Engineer: What surface does this minibinder cover on its target, an imm11 family protein from Massilia?

Analyst: It covers a mixed patch of helices, strands and loops, where aromatic and aliphatic side chains lie among charged ones. All structures and binding effects here are computed predictions, not measurements.

Engineer: Here is the target sequence: MNSTGIFKLLGDSDKYPGFLQTYLTSTEQWKEDIASRCAELGAKPFGPDYTQIPLEFANRRKKKKAVGDFSFRLAPFLVLSETARNALNEFLFPVGEFLEVDAPVEGFIGYRVLLHIYDCVNLEKSDYSRYDNGNILVRKPVLYEEKVANTHIFSIPESPTSVFVSQKFKDAVESAKLTGFDFTTEVPLTGIVNSP

And the starting binder: GAEKIFNKVLEQQLKPVKKEYGATDEDIEIARQYSKELKDELIEIYNDYAKDNVVVKIAALEKILFKFAWNVLKEIDQ

Backbone model:
């Protein structure tokens, strides 16, 4: 099977709503928000001061929904069932860190990828914004195939809340029949030299 | 500057909040107005974090505004 396909990791929130973070304060949300903390840290792991974060179900209009194996709502901080962690551990363990959560149901753990691939975005073909300070926020990336060919889960600095996965990762999710993942967005790949 | 970024991010987050929560246009207008009451505080916080990290700040603003709007909708349902 070809293992060069790259997908933007998303969640099936319509069927499996997942979890949201419960904020303990109304005045420190900027510092409390786990996705924000992950984006600020980038490739740097949390330290020993990390403490589990409280989560709540993201139920809509009091309707109860199915609990899946995966929640993407707090990306780049991922929430995985124990089943998903075990099935995907060969991809997750080498390149990220697992982080305890206080979820409303047992058997879930947080995870964030620490592998960040720099200089992999083909800006000419990507959809992005450039800001006054020179920073670039990429919305719809096109990536250089050579830069990502041997990776299975990674992030890029130009899109701090995005997570990207390989065809092998997708195949493992499907083979284990894990729920809550969405792989409908494949990321275009090009060569480093101008493509025809 | 910061006010334009706040307004742009707020409108961008209200779309998925509406869809994922199942809210009406009227519900979203209420959430918009309450979120705008936070504007000055969030702009101050945004400006206090180093200007060099604008991409990180936008990511943070996206998450905070999504969750705040979601919480307003939960309050409406009560």
């Amino acid at each position: 099977m070809n293992s060069t396909g790259i997908f933007k990791l998303l969640g099936d929130s319509d069927k499996y709503p997942g979890f949201l973070q419960t904020y303990l304060t109304s005045t420190e949300q900027w510092k409390e928000d786990i996705a924000s903390r992950c984006a600020e840290l980038g490739a740097k792991p949390f330290g020993p001061d990390y403490t589990q974060i409280p989560l709540e179900f993201a139920n809509r209009r009091k309707k109860k929904k199915a609990v899946g194996d995966f929640s993407f709502r707090l990306a780049p901080f991922l929430v995985l069932s124990e089943t998903a962690r075990n099935a995907l551990n060969e991809f997750l363990f080498p390149v990220g860190e697992f982080l305890e959560v206080d979820a409303p149901v047992e058997g879930f753990i947080g995870y964030r990828v620490l592998l960040h691939i720099y200089d992999c975005v083909n800006l000419e073909k990507s959809d992005y914004s450039r800001y006054d300070n020179g920073n670039i926020l990429v919305r719809k990336p096109v990536l250089y195939e050579e830069k990502v060919a041997n990776t299975h889960i990674f992030s890029i600095p130009e899109s701090p809340t995005s997570v990207f996965v390989s065809q092998k990762f997708k195949d493992a999710v499907e083979s284990a029949k894990l729920t809550g993942f969405d792989f409908t967005t494949e990321v275009p790949l090009t060569g480093i030299v101008n493509s025809p | 500057g910061a006010e334009k970024i706040f307004n742009k991010v707020l409108e961008q987050q209200l779309k998925p909040v509406k869809k994922e929560y199942g809210a009406t246009d009227e519900d979203i207008e209420i959430a918009r107005q309450y979120s705008k009451e936070l504007k000055d505080e969030l702009i101050e916080i945004y400006n206090d974090y180093a200007k060099d990290n604008v991409v990180v700040k936008i990511a943070a603003l996206e998450k905070i505004l999504f969750k705040f709007a979601w919480n307003v909708l939960k309050e409406i349902d009560q």

How do they meet?

Analyst: Binder helix 3 supplies most contacts, running from target Tyr131 past Trp30 to Leu20 and Ala58. Binder acids pair with target Arg61 and Arg73. Each variant is compared with the baseline, the best design so far.

Engineer: What does the swap A23D do?

Analyst: It is computed to be strongly unfavorable. Binder Ala23, in a loop, only grazes target Arg61. Aspartate might seem a natural partner for arginine, but the variant has no reliable binding pose, and the contacts leave the cause open.

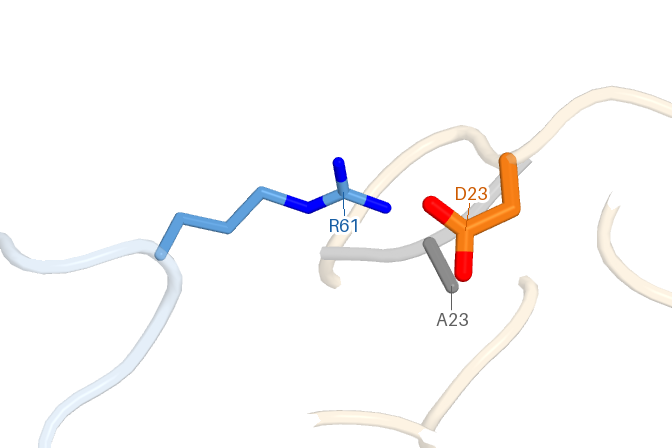
A23D is overlaid on the earlier pose near target Arg61, with the old side chain gray, the new one orange and target residues blue. In every panel, a dashed line is a polar contact in that particular model; only those that persist from model to model count as bonds in the text.

Engineer: What about E20N, in helix 1?

Analyst: The modelled interface deteriorates sharply, with no dependable placement of the binder. Binder Glu20 forms a salt bridge with target Arg73 and a backbone hydrogen bond to Arg60. Asparagine is shorter and neutral, so losing the charge pair is a plausible cause.

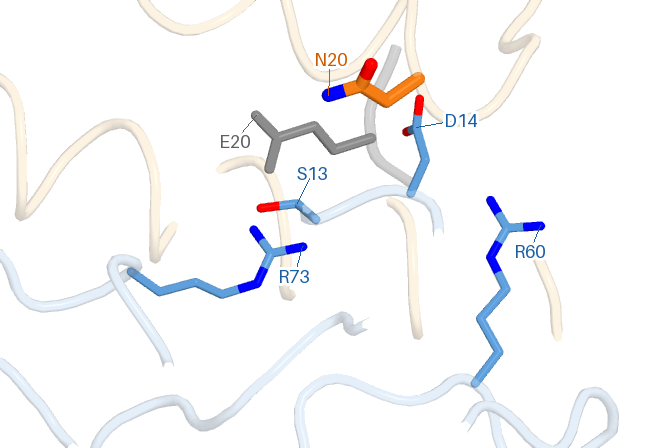
E20N is shown with target Ser13, Asp14, Arg60 and Arg73.

Engineer: And K51Y together with W70S?

Analyst: The pair is computed to be highly unfavorable, leaving the pose uncertain. In the baseline, binder loop residue Lys51 makes a backbone hydrogen bond to target Asn133, while Trp70 in helix 3 rests against target Leu20 and Ala58. Serine cannot replace that broad ring, though either swap could be responsible.

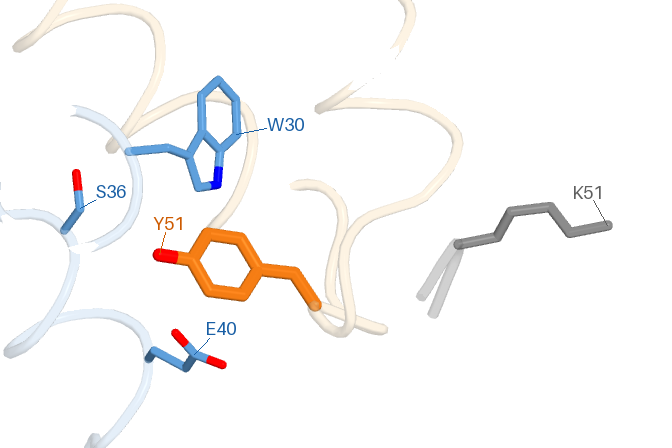
K51Y is superimposed on the earlier pose with target Trp30, Ser36 and Glu40.

Engineer: How does A23F with D27E fare?

Analyst: The modelled interface deteriorates badly, and no convincing pose emerges. Binder Ala23 and helix 2's Asp27 both sit by target Arg61, with Asp27 forming a salt bridge. A bulky ring and a longer acid may crowd that corner, but their effects cannot be separated.

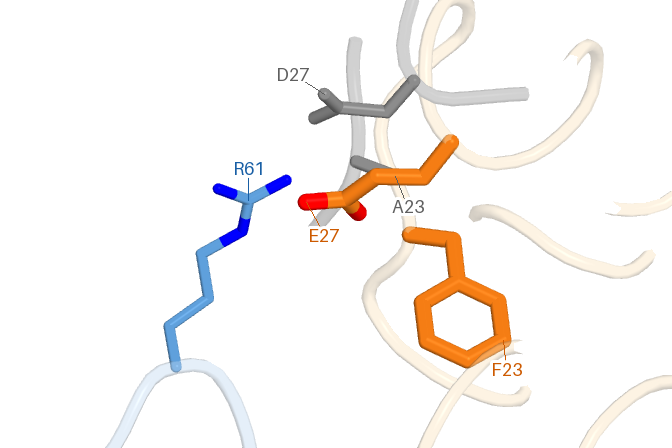
A23F and D27E are overlaid on the earlier pose beside target Arg61.

Engineer: What happens with D77K, near the end of helix 3?

Analyst: It is computed to be probably unfavorable. Binder Asp77 has a salt bridge with target Arg61, whereas lysine merely brushes that arginine and shares its charge. Contacts shift elsewhere too, but the missing charge pair is the simplest explanation.

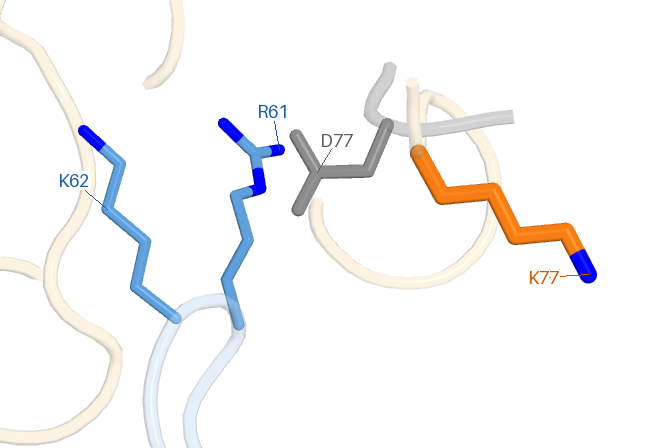
D77K is shown beside target Arg61 and Lys62.

Engineer: And Y46K, in helix 2?

Analyst: The modelled interface deteriorates severely, with no trustworthy pose. Binder Tyr46 has no consistent target contact, so no lost interaction explains this. Its ring may instead support the binder's own fold.

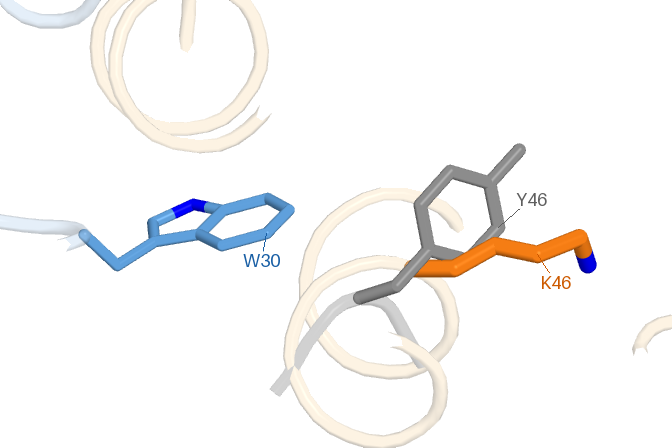
Y46K is superimposed on the earlier pose near target Trp30.

Engineer: What comes of K63Y with D77T?

Analyst: Together they are computed to be very unfavorable, and the binder finds no clear placement. Binder Lys63, in helix 3, lies against target Ala35 and Thr161 and hydrogen bonds to the backbone of Arg73 and Ala75. Tyrosine lacks its flexible, charged tip, while threonine cannot keep Asp77's salt bridge to target Arg61. Both could matter.

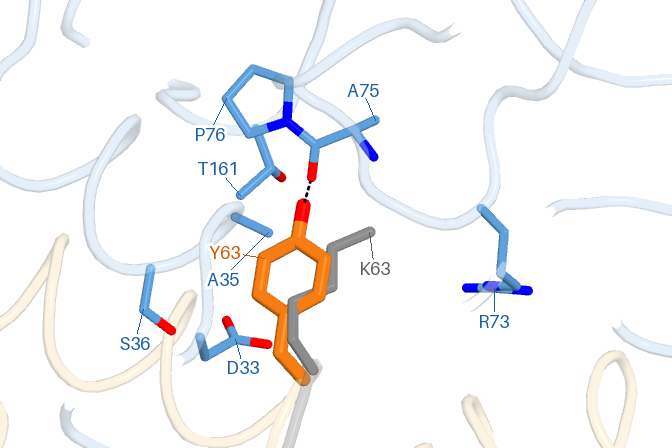
K63Y is shown among target residues including Ala35, Arg73, Ala75 and Thr161.

Engineer: What about K63L alone?

Analyst: The modelled interface deteriorates drastically, again without a reliable pose. Leucine offers hydrocarbon for packing, but its side chain cannot donate hydrogen bonds. I infer that this site wants lysine's amine reaching the target backbone, which tyrosine would also mimic poorly.

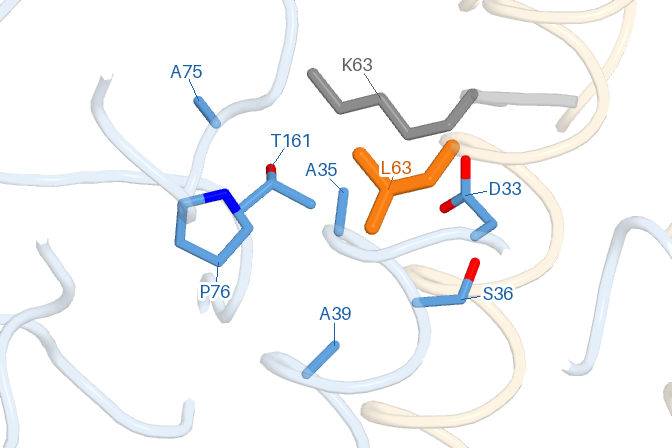
K63L is shown among target residues including Ala35, Ala75 and Thr161.

Engineer: How about A60L, also in helix 3?

Analyst: That swap is computed to be unfavorable. Binder Ala60 nestles against target Trp30, while leucine contacts Ser36 instead, and binder Val56 loses its packing on target Ala39 and Glu40. Despite some new contacts elsewhere, the larger side chain seems to push the helix out of its close fit.

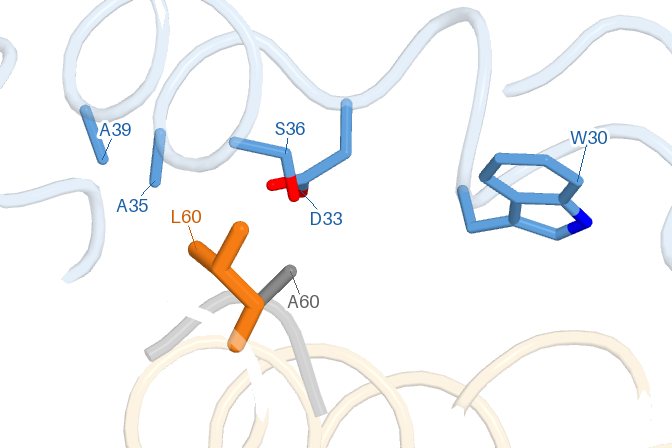
A60L is shown with target Trp30, Asp33, Ala35, Ser36 and Ala39.

Engineer: And D77E?

Analyst: The modelled interface holds about level, so the baseline stays. Glutamate keeps the salt bridge to target Arg61 and adds packing against it. Taken with the lysine variant, this suggests that charge matters more than length here.

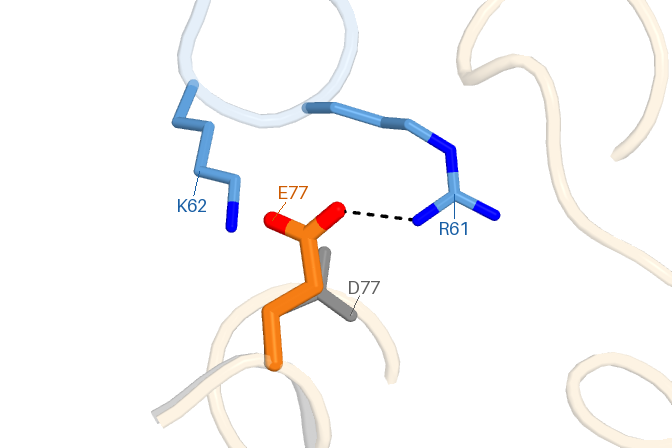
D77E is shown beside target Arg61 and Lys62.

Engineer: What does E41Q do, in helix 2?

Analyst: The modelled interface improves, and this variant becomes the baseline. Neither glutamate nor glutamine makes steady target contact, so the effect is presumably indirect. Binder Phe66 gains packing on target Leu20 and Arg73, and the backbone hydrogen bond to target Asn133 passes from binder Lys51 to Asp52. Binder Val54 and Val55 lose packing on target Asn135. Phe66 also reaches Arg73 in variants that bring no gain, so that contact alone is no explanation.

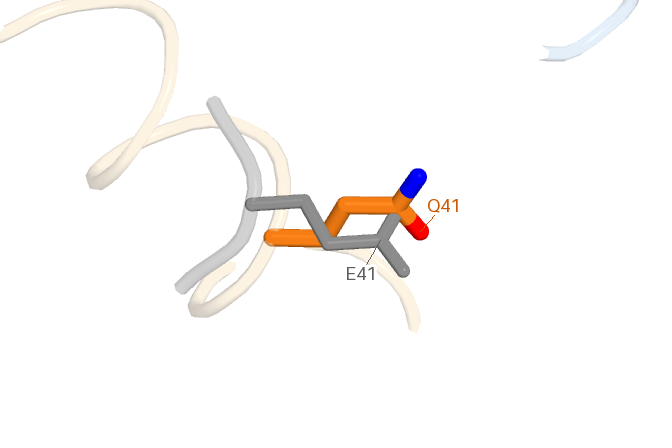
E41Q is shown with no target residue close enough to draw.

Engineer: What about K74R, in helix 3?

Analyst: It is computed to be unfavorable against the E41Q baseline. Lysine and arginine both form a salt bridge with target Glu56, and some packing even appears elsewhere. The contacts don't account for the decline, though arginine's broader tip may fit less comfortably.

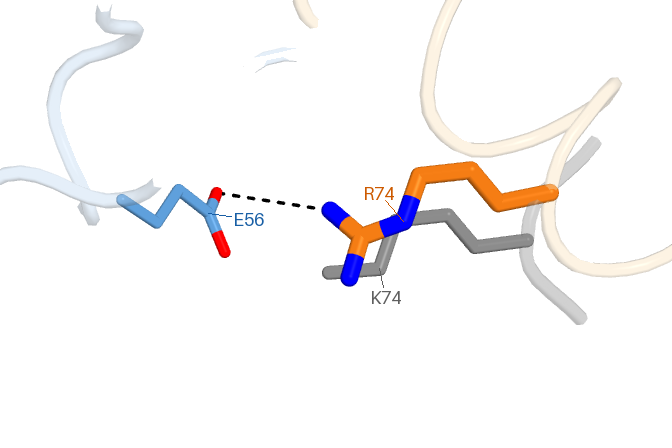
K74R is shown with target Glu56.

Engineer: And N53A, in the loop before helix 3?

Analyst: The modelled interface deteriorates. Binder Asn53 lightly touches target Asn133 and Asn135, and alanine keeps neither contact. Binder Val54 loses a backbone hydrogen bond to Asn135, Tyr49 loses packing on target Trp30, and the Asn133 bond reverts to binder Lys51. Asparagine often stabilizes the start of a helix, so it may position these neighbors.

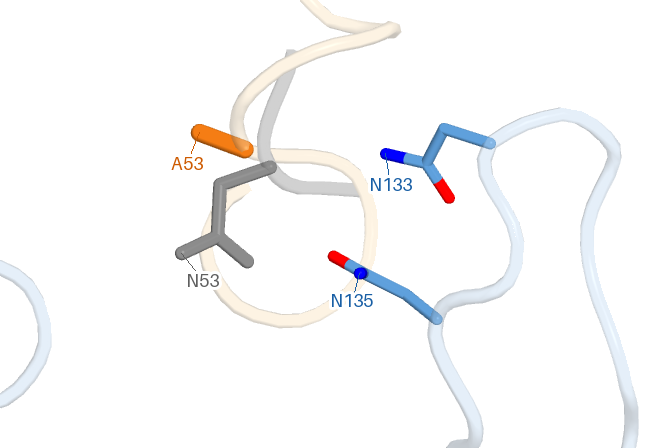
N53A is shown near target Asn133 and Asn135.

Engineer: How does V54K with W70L turn out?

Analyst: The combination is computed to be heavily unfavorable and yields no credible pose. Binder Val54, starting helix 3, packs against target Tyr131 and has that backbone bond to Asn135, while Trp70 covers target Leu20 and Ala58. Lysine brings charge to one packing site and leucine shrinks the other. Both variants replacing Trp70 fare poorly, but neither isolates it.

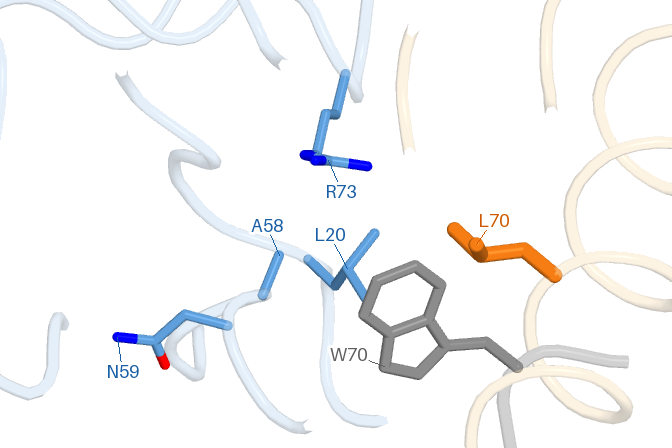
W70L is shown with target Leu20, Ala58, Asn59 and Arg73.

Engineer: What about L38R with L42F, both in helix 2?

Analyst: The modelled interface improves, and both swaps join E41Q in the baseline. Binder position 38 has no steady target contact with either side chain, and position 42 only skims target Trp30 as leucine or phenylalanine. The contacts don't explain the gain. Helix packing or overall charge might, but neither swap can be credited alone.

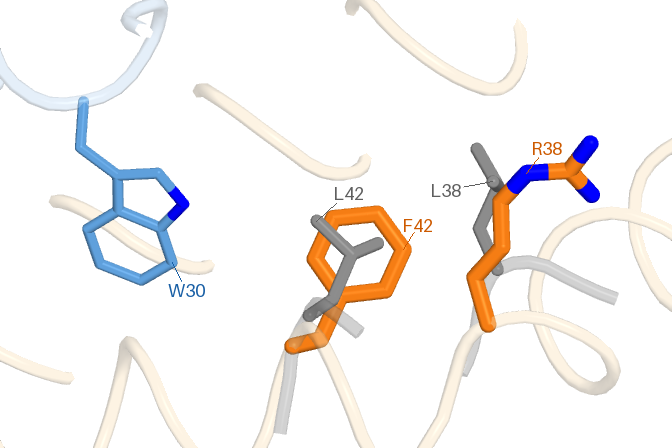
L38R and L42F are shown with target Trp30.

Engineer: And D52K, in the loop before helix 3?

Analyst: It is computed to be strongly unfavorable. Binder Asp52 sits at the fringe of target Asn133 and Asn135, whereas lysine packs against target Glu40 and forms a salt bridge with it. Meanwhile, binder Tyr49 loses its hydrogen bond to the backbone of target Ser36, and binder Tyr21 and Lys74 lose packing on target Arg60. The new charge pair may come at the cost of the wider fit.

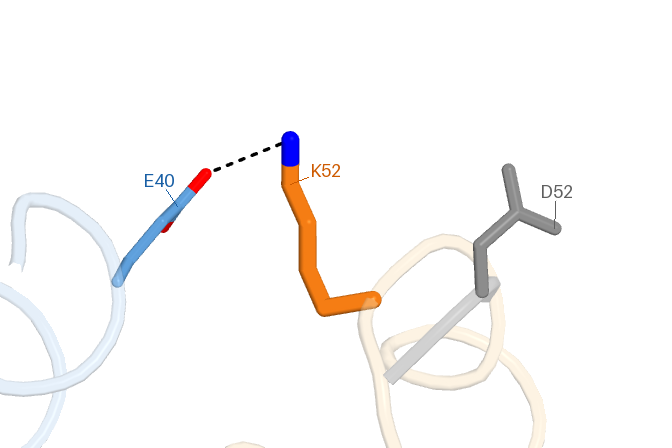
D52K is shown with target Glu40.

Engineer: Which design is best overall?

Analyst: The one carrying L38R, E41Q and L42F, which has a confidently modelled interface and is computed to be far more favorable than the start.

Its sequence is: GAEKIFNKVLEQQLKPVKKEYGATDEDIEIARQYSKERKDQFIEIYNDYAKDNVVVKIAALEKILFKFAWNVLKEIDQ

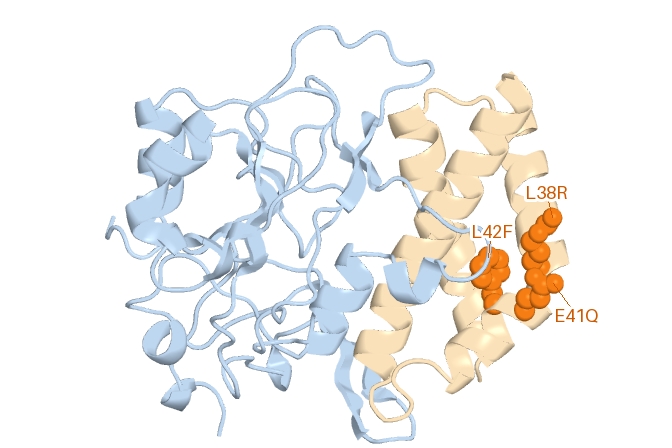
The final complex shows the target in pale blue, the binder in pale orange and the changed side chains as orange spheres.

Engineer: So what does this target want from a binder?

Analyst: The predictions favor a close-fitting helix 3. Binder Val54, Val55 and Ile58 meet the patch around target Tyr131 and Leu137. A small Ala60, with nonpolar Ile45, Tyr49, Leu61 and Ile64, surrounds target Trp30, while aromatic Phe66 and Trp70 cover target Leu20. Many of these roles rest on contacts alone.

For polar contacts, they favor binder Lys63 reaching the target backbone, Lys67 and Lys74 facing target Glu56, Glu20 facing target Arg73, and acids at binder positions 27 and 77 facing target Arg61. Binder Ala23, Tyr46, Asp52 and Asn53 appear worth keeping despite little direct contact.

The predicted gains come from helix 2 positions that scarcely meet the target, with the main contacts preserved. The things to avoid are bulk at binder position 60, a hydrophobic replacement for Lys63, removing the acid at 20 or probably 77, and assuming that a new salt bridge makes a better design.